# Designing a minibinder for a haptophyte PITH domain protein

The surface this binder covers, on a PITH domain-containing protein from Haptophyta, is a mostly hydrophobic patch with an arginine at one edge. The binder is an 88-residue helical miniprotein.

Target sequence: MAGLPAEDLLEHIELTQCECLNQSSEHTLRHCLEQGARDQPTLHLQSDCDEELLIRIAFRSPVRLAYLRIEAPPGTAPASIRLFANKLGLDFDSAKSEAPTQELALGEADVAAGAKPIELRFVLFQMVSSLTLFVGANQSGGEETVIQRLQLLGAPIVHEGAKRSKEDQDRATKGDWLGSGTAGA

Starting binder: SSLMEFLLLVAEADAGEIYENPEKIIERAIELAVDELTEEEMEEDMEEVIEKIRNDEDFNEFQKFFRVDAVEYIVEEALAVKRERRRQ

A model of the two together, with the target as the first chain:
């Protein structure tokens, strides 16, 4: 499928509101989310006690998500990720039991260096203020999960405080809801 | 036009509610596809609808991507439901 023009959403992430449960103290989520660290191969995210990770991403303002790029070494790469849009307060138990917005099954080719970004179900990620990623399995079945690159691609949503007229809202239903920063139409 | 085009319109025409009830709108479209289309119709209509969307000069790239994604998702979910019912 032809790809949507989508930008790196890093600058739209509110890092102080992000967290990751079961991350190693030496290899934290910040390694994936800080500009100076994210491109350094030795600075990665790694699980601590077992293979599971619960990653909570907060955005400064709502975004549309289109793609997810994950790079990870063979064996320790995620094999299963449950994505939850706009669900706060999930823990490991609820992340396993509640219905996700989307569930991903990942093979080695999906997370190799240089792999195409993973397409998300765009219709399900149209106004995302927070994203929880629950990694429930890795590709080896071992107790270590490593993520070398975690990148969210999409578009910011530009909202004005004043309500638009009915005519403007009707025009928005024909595609203007994507915002000024993502398309020239 | 085909019922698939109607389902795409349902997904787009209610964009105001997408921010409040996105799953409900998509869920309803899936239910209608399960109830009103055969597997053969969905597979044949999906390719035709997607090609029309991609070639429509009035849509920008975001409109094309959204509409194609909506059609694909609705059809995939409806086919999964029909196949599960046949297995039982």
């Amino acid at each position: 499928m032809a790809g949507l023009p989508a930008e790196d959403l890093l600058e739209h992430i509110e890092l102080t509101q992000c967290e990751c449960l079961n991350q190693s103290s030496e290899h934290t989520l910040r390694h994936c989310l800080e500009q100076g660290a994210r491109d350094q191969p030795t600075l990665h995210l790694q699980s601590d006690c077992d293979e599971e990770l619960l990653i909570r991403i907060a955005f400064r303002s709502p975004v549309r998500l289109a793609y997810l790029r994950i790079e990870a070494p063979p064996g320790t790469a995620p094999a299963s990720i449950r994505l939850f849009a706009n669900k706060l307060g999930l823990d490991f138990d609820s992340a396993k039991s509640e219905a996700p917005t989307q569930e991903l099954a990942l093979g080695e080719a999906d997370v190799a260096a240089g792999a195409k970004p993973i397409e998300l179900r765009f219709v399900l990620f149209q106004m995302v203020s927070s994203l929880t990623l629950f990694v429930g399995a890795n590709q080896s079945g071992g107790e270590e999960t490593v993520i070398q690159r975690l990148q969210l691609l999409g578009a910011p949503i530009v909202h004005e405080g004043a309500k638009r007229s009915k005519e403007d809202q009707d025009r928005a239903t024909k595609g203007d809801w994507l915002g000024s920063g993502t398309a020239g139409a | 036009s085909s019922l698939m085009e109607f389902l795409l319109l349902v997904a787009e025409a209610d964009a105001g509610e997408i921010y409040e009830n996105p799953e409900k709108i998509i869920e309803r479209a899936i239910e209608l596809a399960v109830d009103e289309l055969t597997e053969e119709e969905m597979e044949e209509d999906m390719e035709e609808v997607i090609e029309k969307i991609r070639n429509d000069e009035d849509f920008n790239e975001f409109q094309k991507f959204f509409r194609v994604d909506a059609v694909e998702y609705i059809v995939e979910e409806a086919l999964a439901v029909k196949r599960e019912r046949r297995r039982q």

The binder's fifth helix supplies most of the starting interface. Its F62 and F65 rest on the target's L4, F65 and F66 on the target's F122, and F66 and Y73 on the target's V123. Binder D69 hydrogen-bonds to the backbone of target F122 and V123 and, like E72 and E76, forms a salt bridge with target R121. Elsewhere, binder I18, Y19 and I26 touch target Q126, M127 and V123, respectively.

Every structure and outcome here comes from computer prediction, not measurement. A script chooses the changes, all in the binder, and makes each variant from the running best.

1. When introduced into this binder, A13I, F62S, F65L and D69N are predicted to impair binding severely. No reliable pose emerges. A13 is a loop residue without steady contact, but the other changes remove two aromatic rings from the target's L4 and the charge that pairs with its R121. Any of those losses could be responsible.

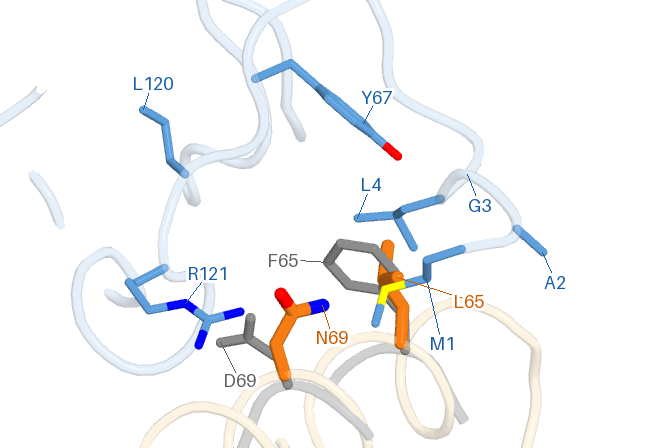
D69N and F65L on the earlier pose near target L4, Y67 and R121, with old side chains gray, new ones orange and target residues blue. Dashes in these pictures mark polar contacts in a single prediction; the text counts only contacts that most of the models share.

2. Relative to the running best, E17N, Y19F, F62E and V68I make a roughly equivalent binder in the prediction. The pose shifts. E62 still lies against the target's L4 and adds a salt bridge to its R64, perhaps offsetting the lost ring. F19, in helix 2, only grazes target M127, and positions 17 and 68 make no steady contact before or after. The starting design stays.

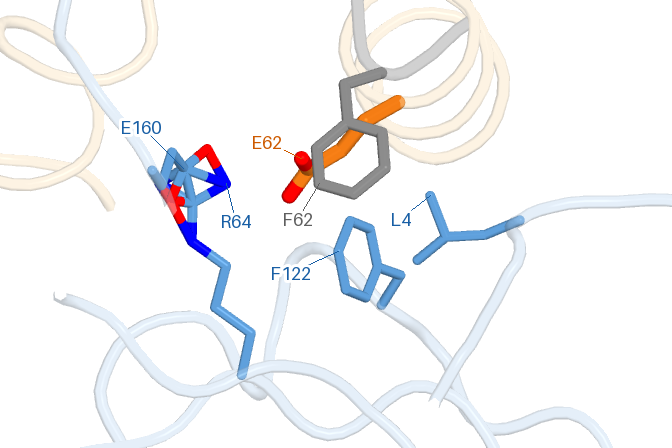
F62E, with the old binder laid onto the new pose, near target L4, R64 and F122.

3. There is reason to expect that N60M, E61D, F65Y and E76R make binding much weaker. The model cannot place this variant with confidence. Loop residue N60 and neighboring E61 had little contact to lose. More plausibly, Y65 brings a hydroxyl to the greasy L4 and F122 of the target, or R76 turns attraction to its R121 into repulsion.

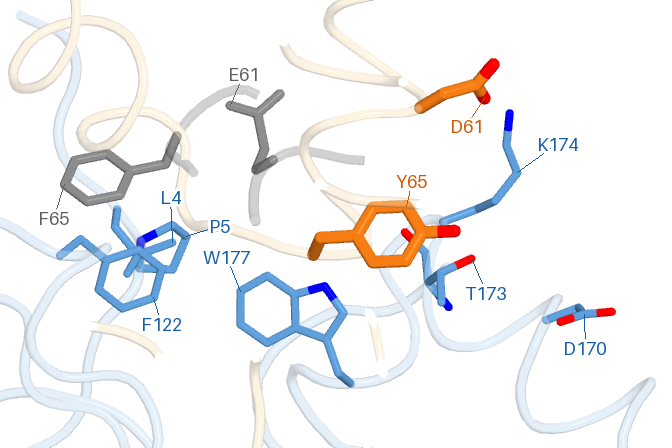
F65Y and E61D on the earlier pose, near target L4, P5 and F122.

4. The predicted binding verdict for R54Q, Q63F, F65Q and V68P: greatly worsened. The binder finds no dependable position. R54, in helix 4, and Q63 only brushed the target. Q65 replaces a hydrophobic contact with a polar amide, and proline at 68, which lacks a backbone NH, may distort the main binding helix.

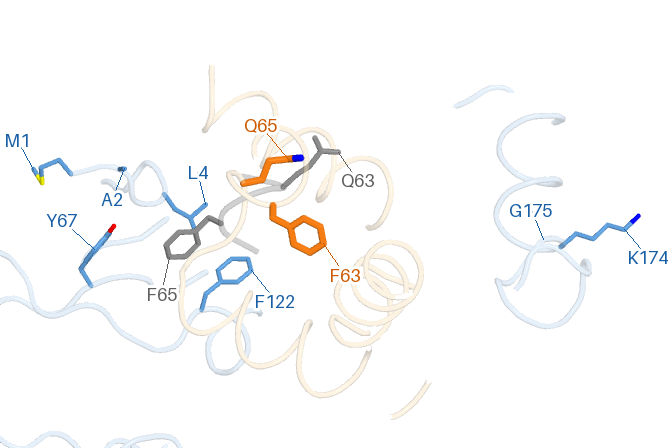
F65Q and Q63F, shown with target L4, F122, K174 and G175.

5. Per the model, binding after E12W, N60M, F62R and D69Q moves sharply downward, and the pose becomes uncertain. E12, in helix 1, and N60 had no steady partners. Glutamine at 69 is longer than aspartate and cannot form the salt bridge to target R121, while arginine at 62 may be unwelcome near target R64.

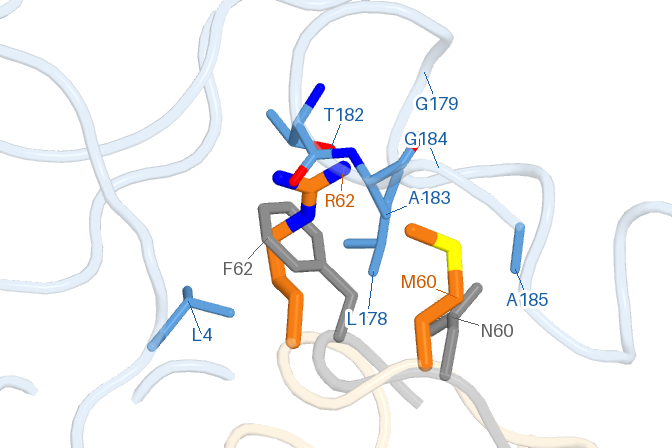
F62R and N60M on the earlier pose, near target L4, L178 and G179.

6. In this binder, E61K, Q63A, F65R and V68A are predicted to impair binding heavily, leaving no trustworthy pose. All four lie in helix 5, but only F65 had substantial contact. A charged arginine is probably a poor substitute for a ring packed on the target's L4 and F122.

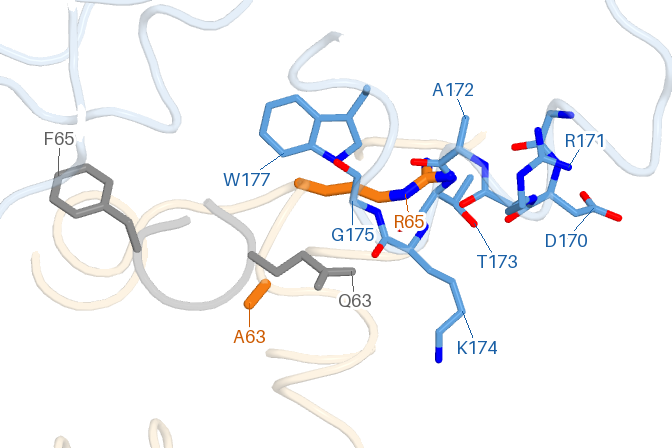
F65R and Q63A on the earlier pose, near target D170, K174 and W177.

7. Compared with the running best, T38S and M42L make a far poorer binder in the prediction. The model no longer settles on a pose, though neither loop residue T38 nor helix 4 residue M42 had steady contact with the target. The contacts do not explain this result.

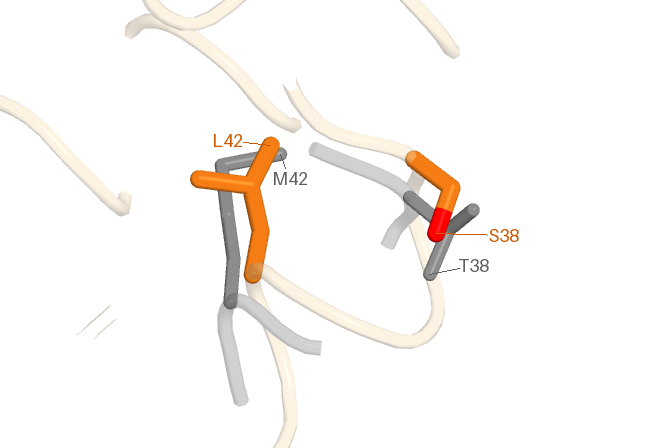
T38S and M42L on the earlier pose, with no target residue close enough to draw.

8. There is reason to expect that G16E, I26R, E48R and F59Y make binding much stronger. The binder takes a different pose, in which E16, in helix 2, forms a salt bridge with the target's R164. Position 26, in helix 3, gives up its contact with target V123, and neither R48 nor Y59 has a steady partner. The binder's unchanged A13 and E17 now meet target W177. The broader footprint may explain the gain, but no single change can be credited. All four carry forward into the running best.

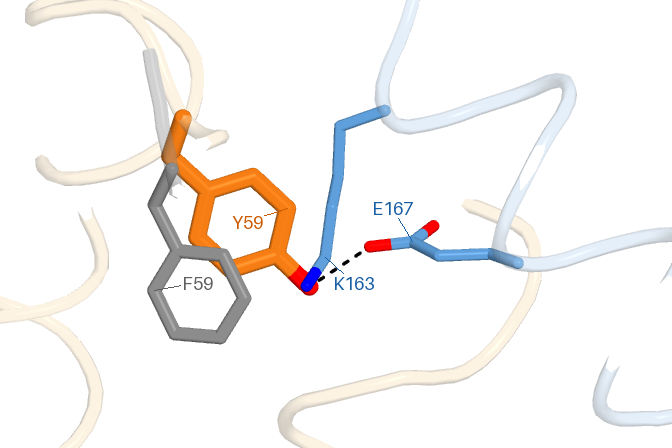
F59Y, with the old binder laid onto the new pose, near target K163 and E167.

9. The modelled verdict on binding for D56S and F62Y: much worsened. The pose shifts, with Y62 keeping the phenylalanine's contacts to target L4, R64 and F122 and adding hydrogen bonds to target R64 and Q126. Loop position 56 has no steady contact either way. The contacts give no clear cause, and they show that extra hydrogen bonds need not improve a prediction.

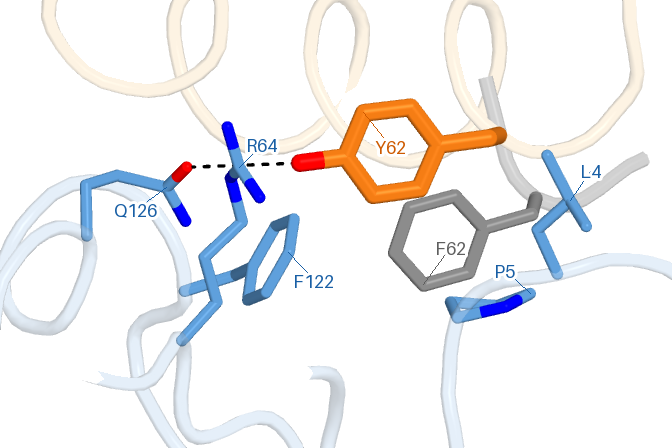
F62Y, with the old binder laid onto the new pose, among target L4, R64, F122 and Q126.

10. According to the model, binding after E12G, E61L, R67Q and E76Q moves far downward. No convincing pose remains. E12 and E61 only skimmed the target, and R67 had no steady contact. The clearest loss is E76's salt bridge to target R121, although a flexible glycine could also loosen helix 1.

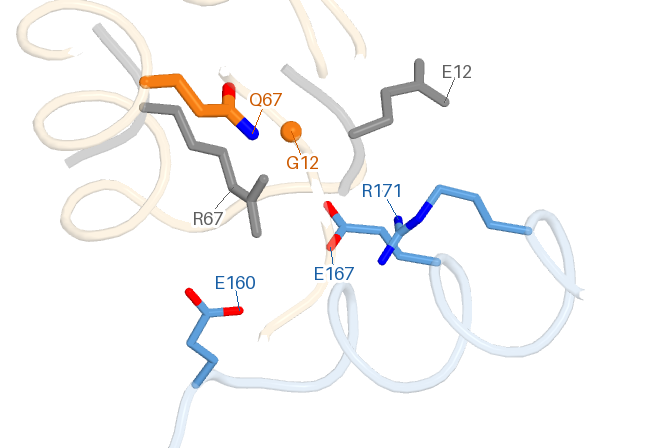
E12G and R67Q on the earlier pose, near target E160, E167 and R171.

11. Introduced together, A13L and F65R are predicted to impair binding badly, and the binder cannot be placed reliably. Arginine again displaces the ring on the target's L4 and F122. Loop residue A13 sits against target W177 in the running best, so a bulkier leucine may also crowd that contact.

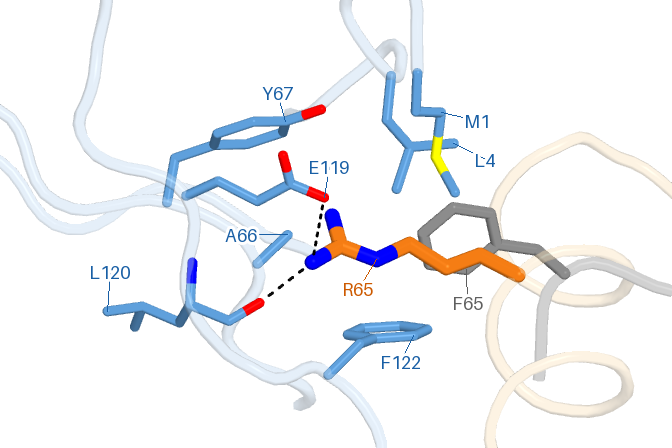
F65R, shown with target L4, Y67, L120 and F122.

12. Against the running best, E17D and Y73P make a much poorer binder by prediction, with no well-defined pose. The shorter aspartate may not reach target W177, to which E17 hydrogen-bonds. Proline removes the ring covering target R121, V123 and L124, and probably strains helix 5 as well.

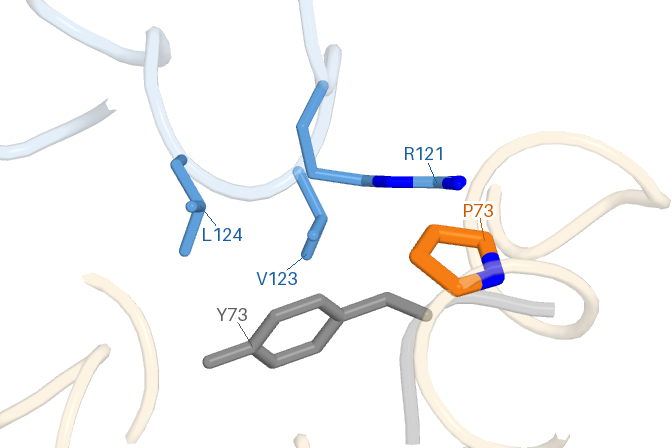
Y73P on the earlier pose, beside target R121, V123 and L124.

13. There is reason to expect that M46Y and E72S make binding stronger. Position 46, in helix 4, has no steady contact before or after. E72 had kept only a glancing contact with target R121, and serine does the same. The pose shifts so that the binder's F62 and F65 both gain the target's P5, while F62 leaves its L4. The benefit may therefore come indirectly, through how helix 5 sits. Both changes join the running best.

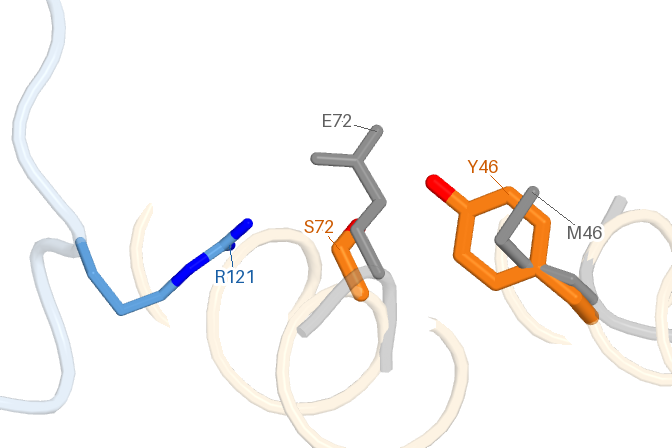
E72S and M46Y, shown with target R121.

14. The computed binding verdict for F6P, N60D, D69E and Y73R: severely worsened. The model offers no credible pose. Proline removes a helix 1 ring from target W177, and R73 puts a positive charge beside target R121. E69 keeps its charge but may be too long for aspartate's hydrogen bonds to the target backbone. N60 had only grazed target A2.

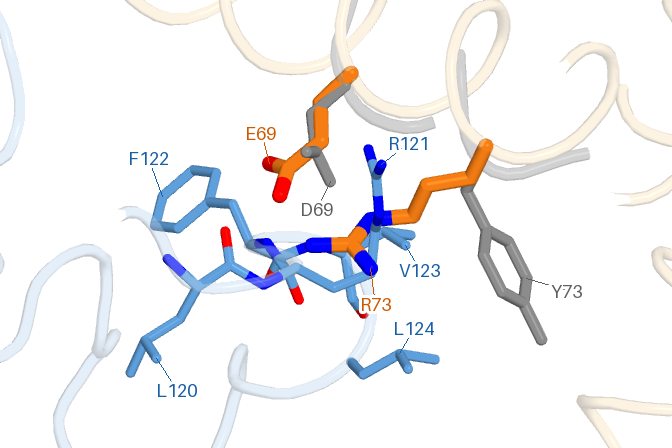
D69E and Y73R on the earlier pose, along target R121, F122, V123 and L124.

15. In the model, binding after Y19F, I25L, E36A and Y59F moves steeply downward. The pose shifts and several contacts thin out. F19 keeps target Q126 but loses M127, L25 in helix 3 keeps target W177 but loses L178, and F59 loses the contact Y59 had acquired with target A162. Position 36 has no steady contact. The binder's E17 and N21 also let go of target W177 and L178, and its F62 trades target P5 for L4. A new hydrogen bond from S72 to target R121 apparently cannot compensate.

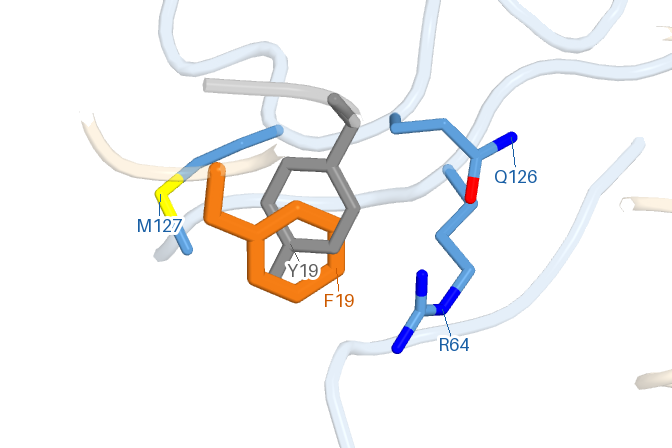
Y19F, with the old binder laid onto the new pose, near target R64, Q126 and M127.

16. Placed in this binder, R28V, F62Y, Y73Q and E76Y are predicted to impair binding greatly. The placement becomes unreliable. R28, in helix 3, barely reached target L178. Losing both Y73's ring and E76's charge probably weakens the hold around target R121, and Y62 adds a hydroxyl where phenylalanine fitted among target P5, R64, F122 and A155.

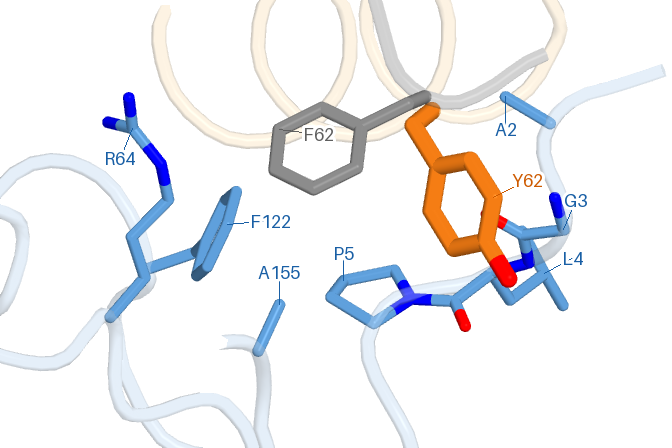
F62Y on the earlier pose, among target P5, R64, F122 and A155.

17. Relative to the running best, E12D, N21T, F66L and Y73F make a far poorer predicted binder, again without a secure pose. D12 keeps a negative charge at a position close to target D168, and T21 alters a loop contact with target L178. Leucine may cover target F122, V123 and Q126 less fully than F66 did, and F73 lacks the tyrosine's hydroxyl. Each change is modest, and their effects cannot be separated.

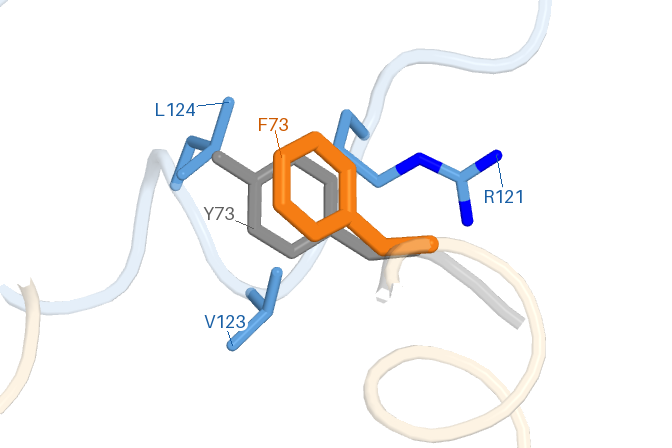
Y73F on the earlier pose, beside target R121, V123 and L124.

The best design overall is variant 13, which carries G16E, I26R, M46Y, E48R, F59Y and E72S. Its interface is modelled with confidence, and it is predicted to bind far better than the start.

Final binder: SSLMEFLLLVAEADAEEIYENPEKIRERAIELAVDELTEEEMEEDYERVIEKIRNDEDYNEFQKFFRVDAVSYIVEEALAVKRERRRQ

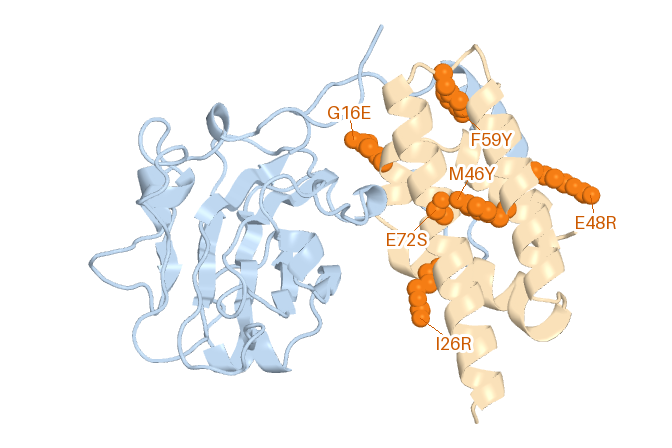
The final complex, with the target pale blue, the binder pale orange and side chains that differ from the start as orange spheres.

The predictions favor a helix laid along the target's R121 to Q126, with phenylalanines at binder positions 65 and 66 against F122 and its neighbors, and tyrosine at 73 over target R121, V123 and L124. They favor a short acidic side chain at 69, to reach both R121 and the target backbone, and glutamate at 76, also for R121. Every variant altering one of these five positions fares much worse, though always with other changes present. Position 62 keeps phenylalanine, with glutamate tolerated in one variant of the starting design. The acid at 72 appears dispensable.

The favored pose also covers the target's W177 and L178. The binder's hydrophobic F6, L9, V10, A13 and I25 gather around the tryptophan, E17 hydrogen-bonds to it, and N21, K24 and I25 meet the leucine. At the margins, binder Y19 rests on target Q126 and M127, and Y59 on target A162.

The predictions argue against prolines in the contacting helices, positive charges facing target R121, polar replacements for F65 and tyrosine at 62. They also counsel care with changes that look conservative or lie away from the interface, since these can accompany a large loss.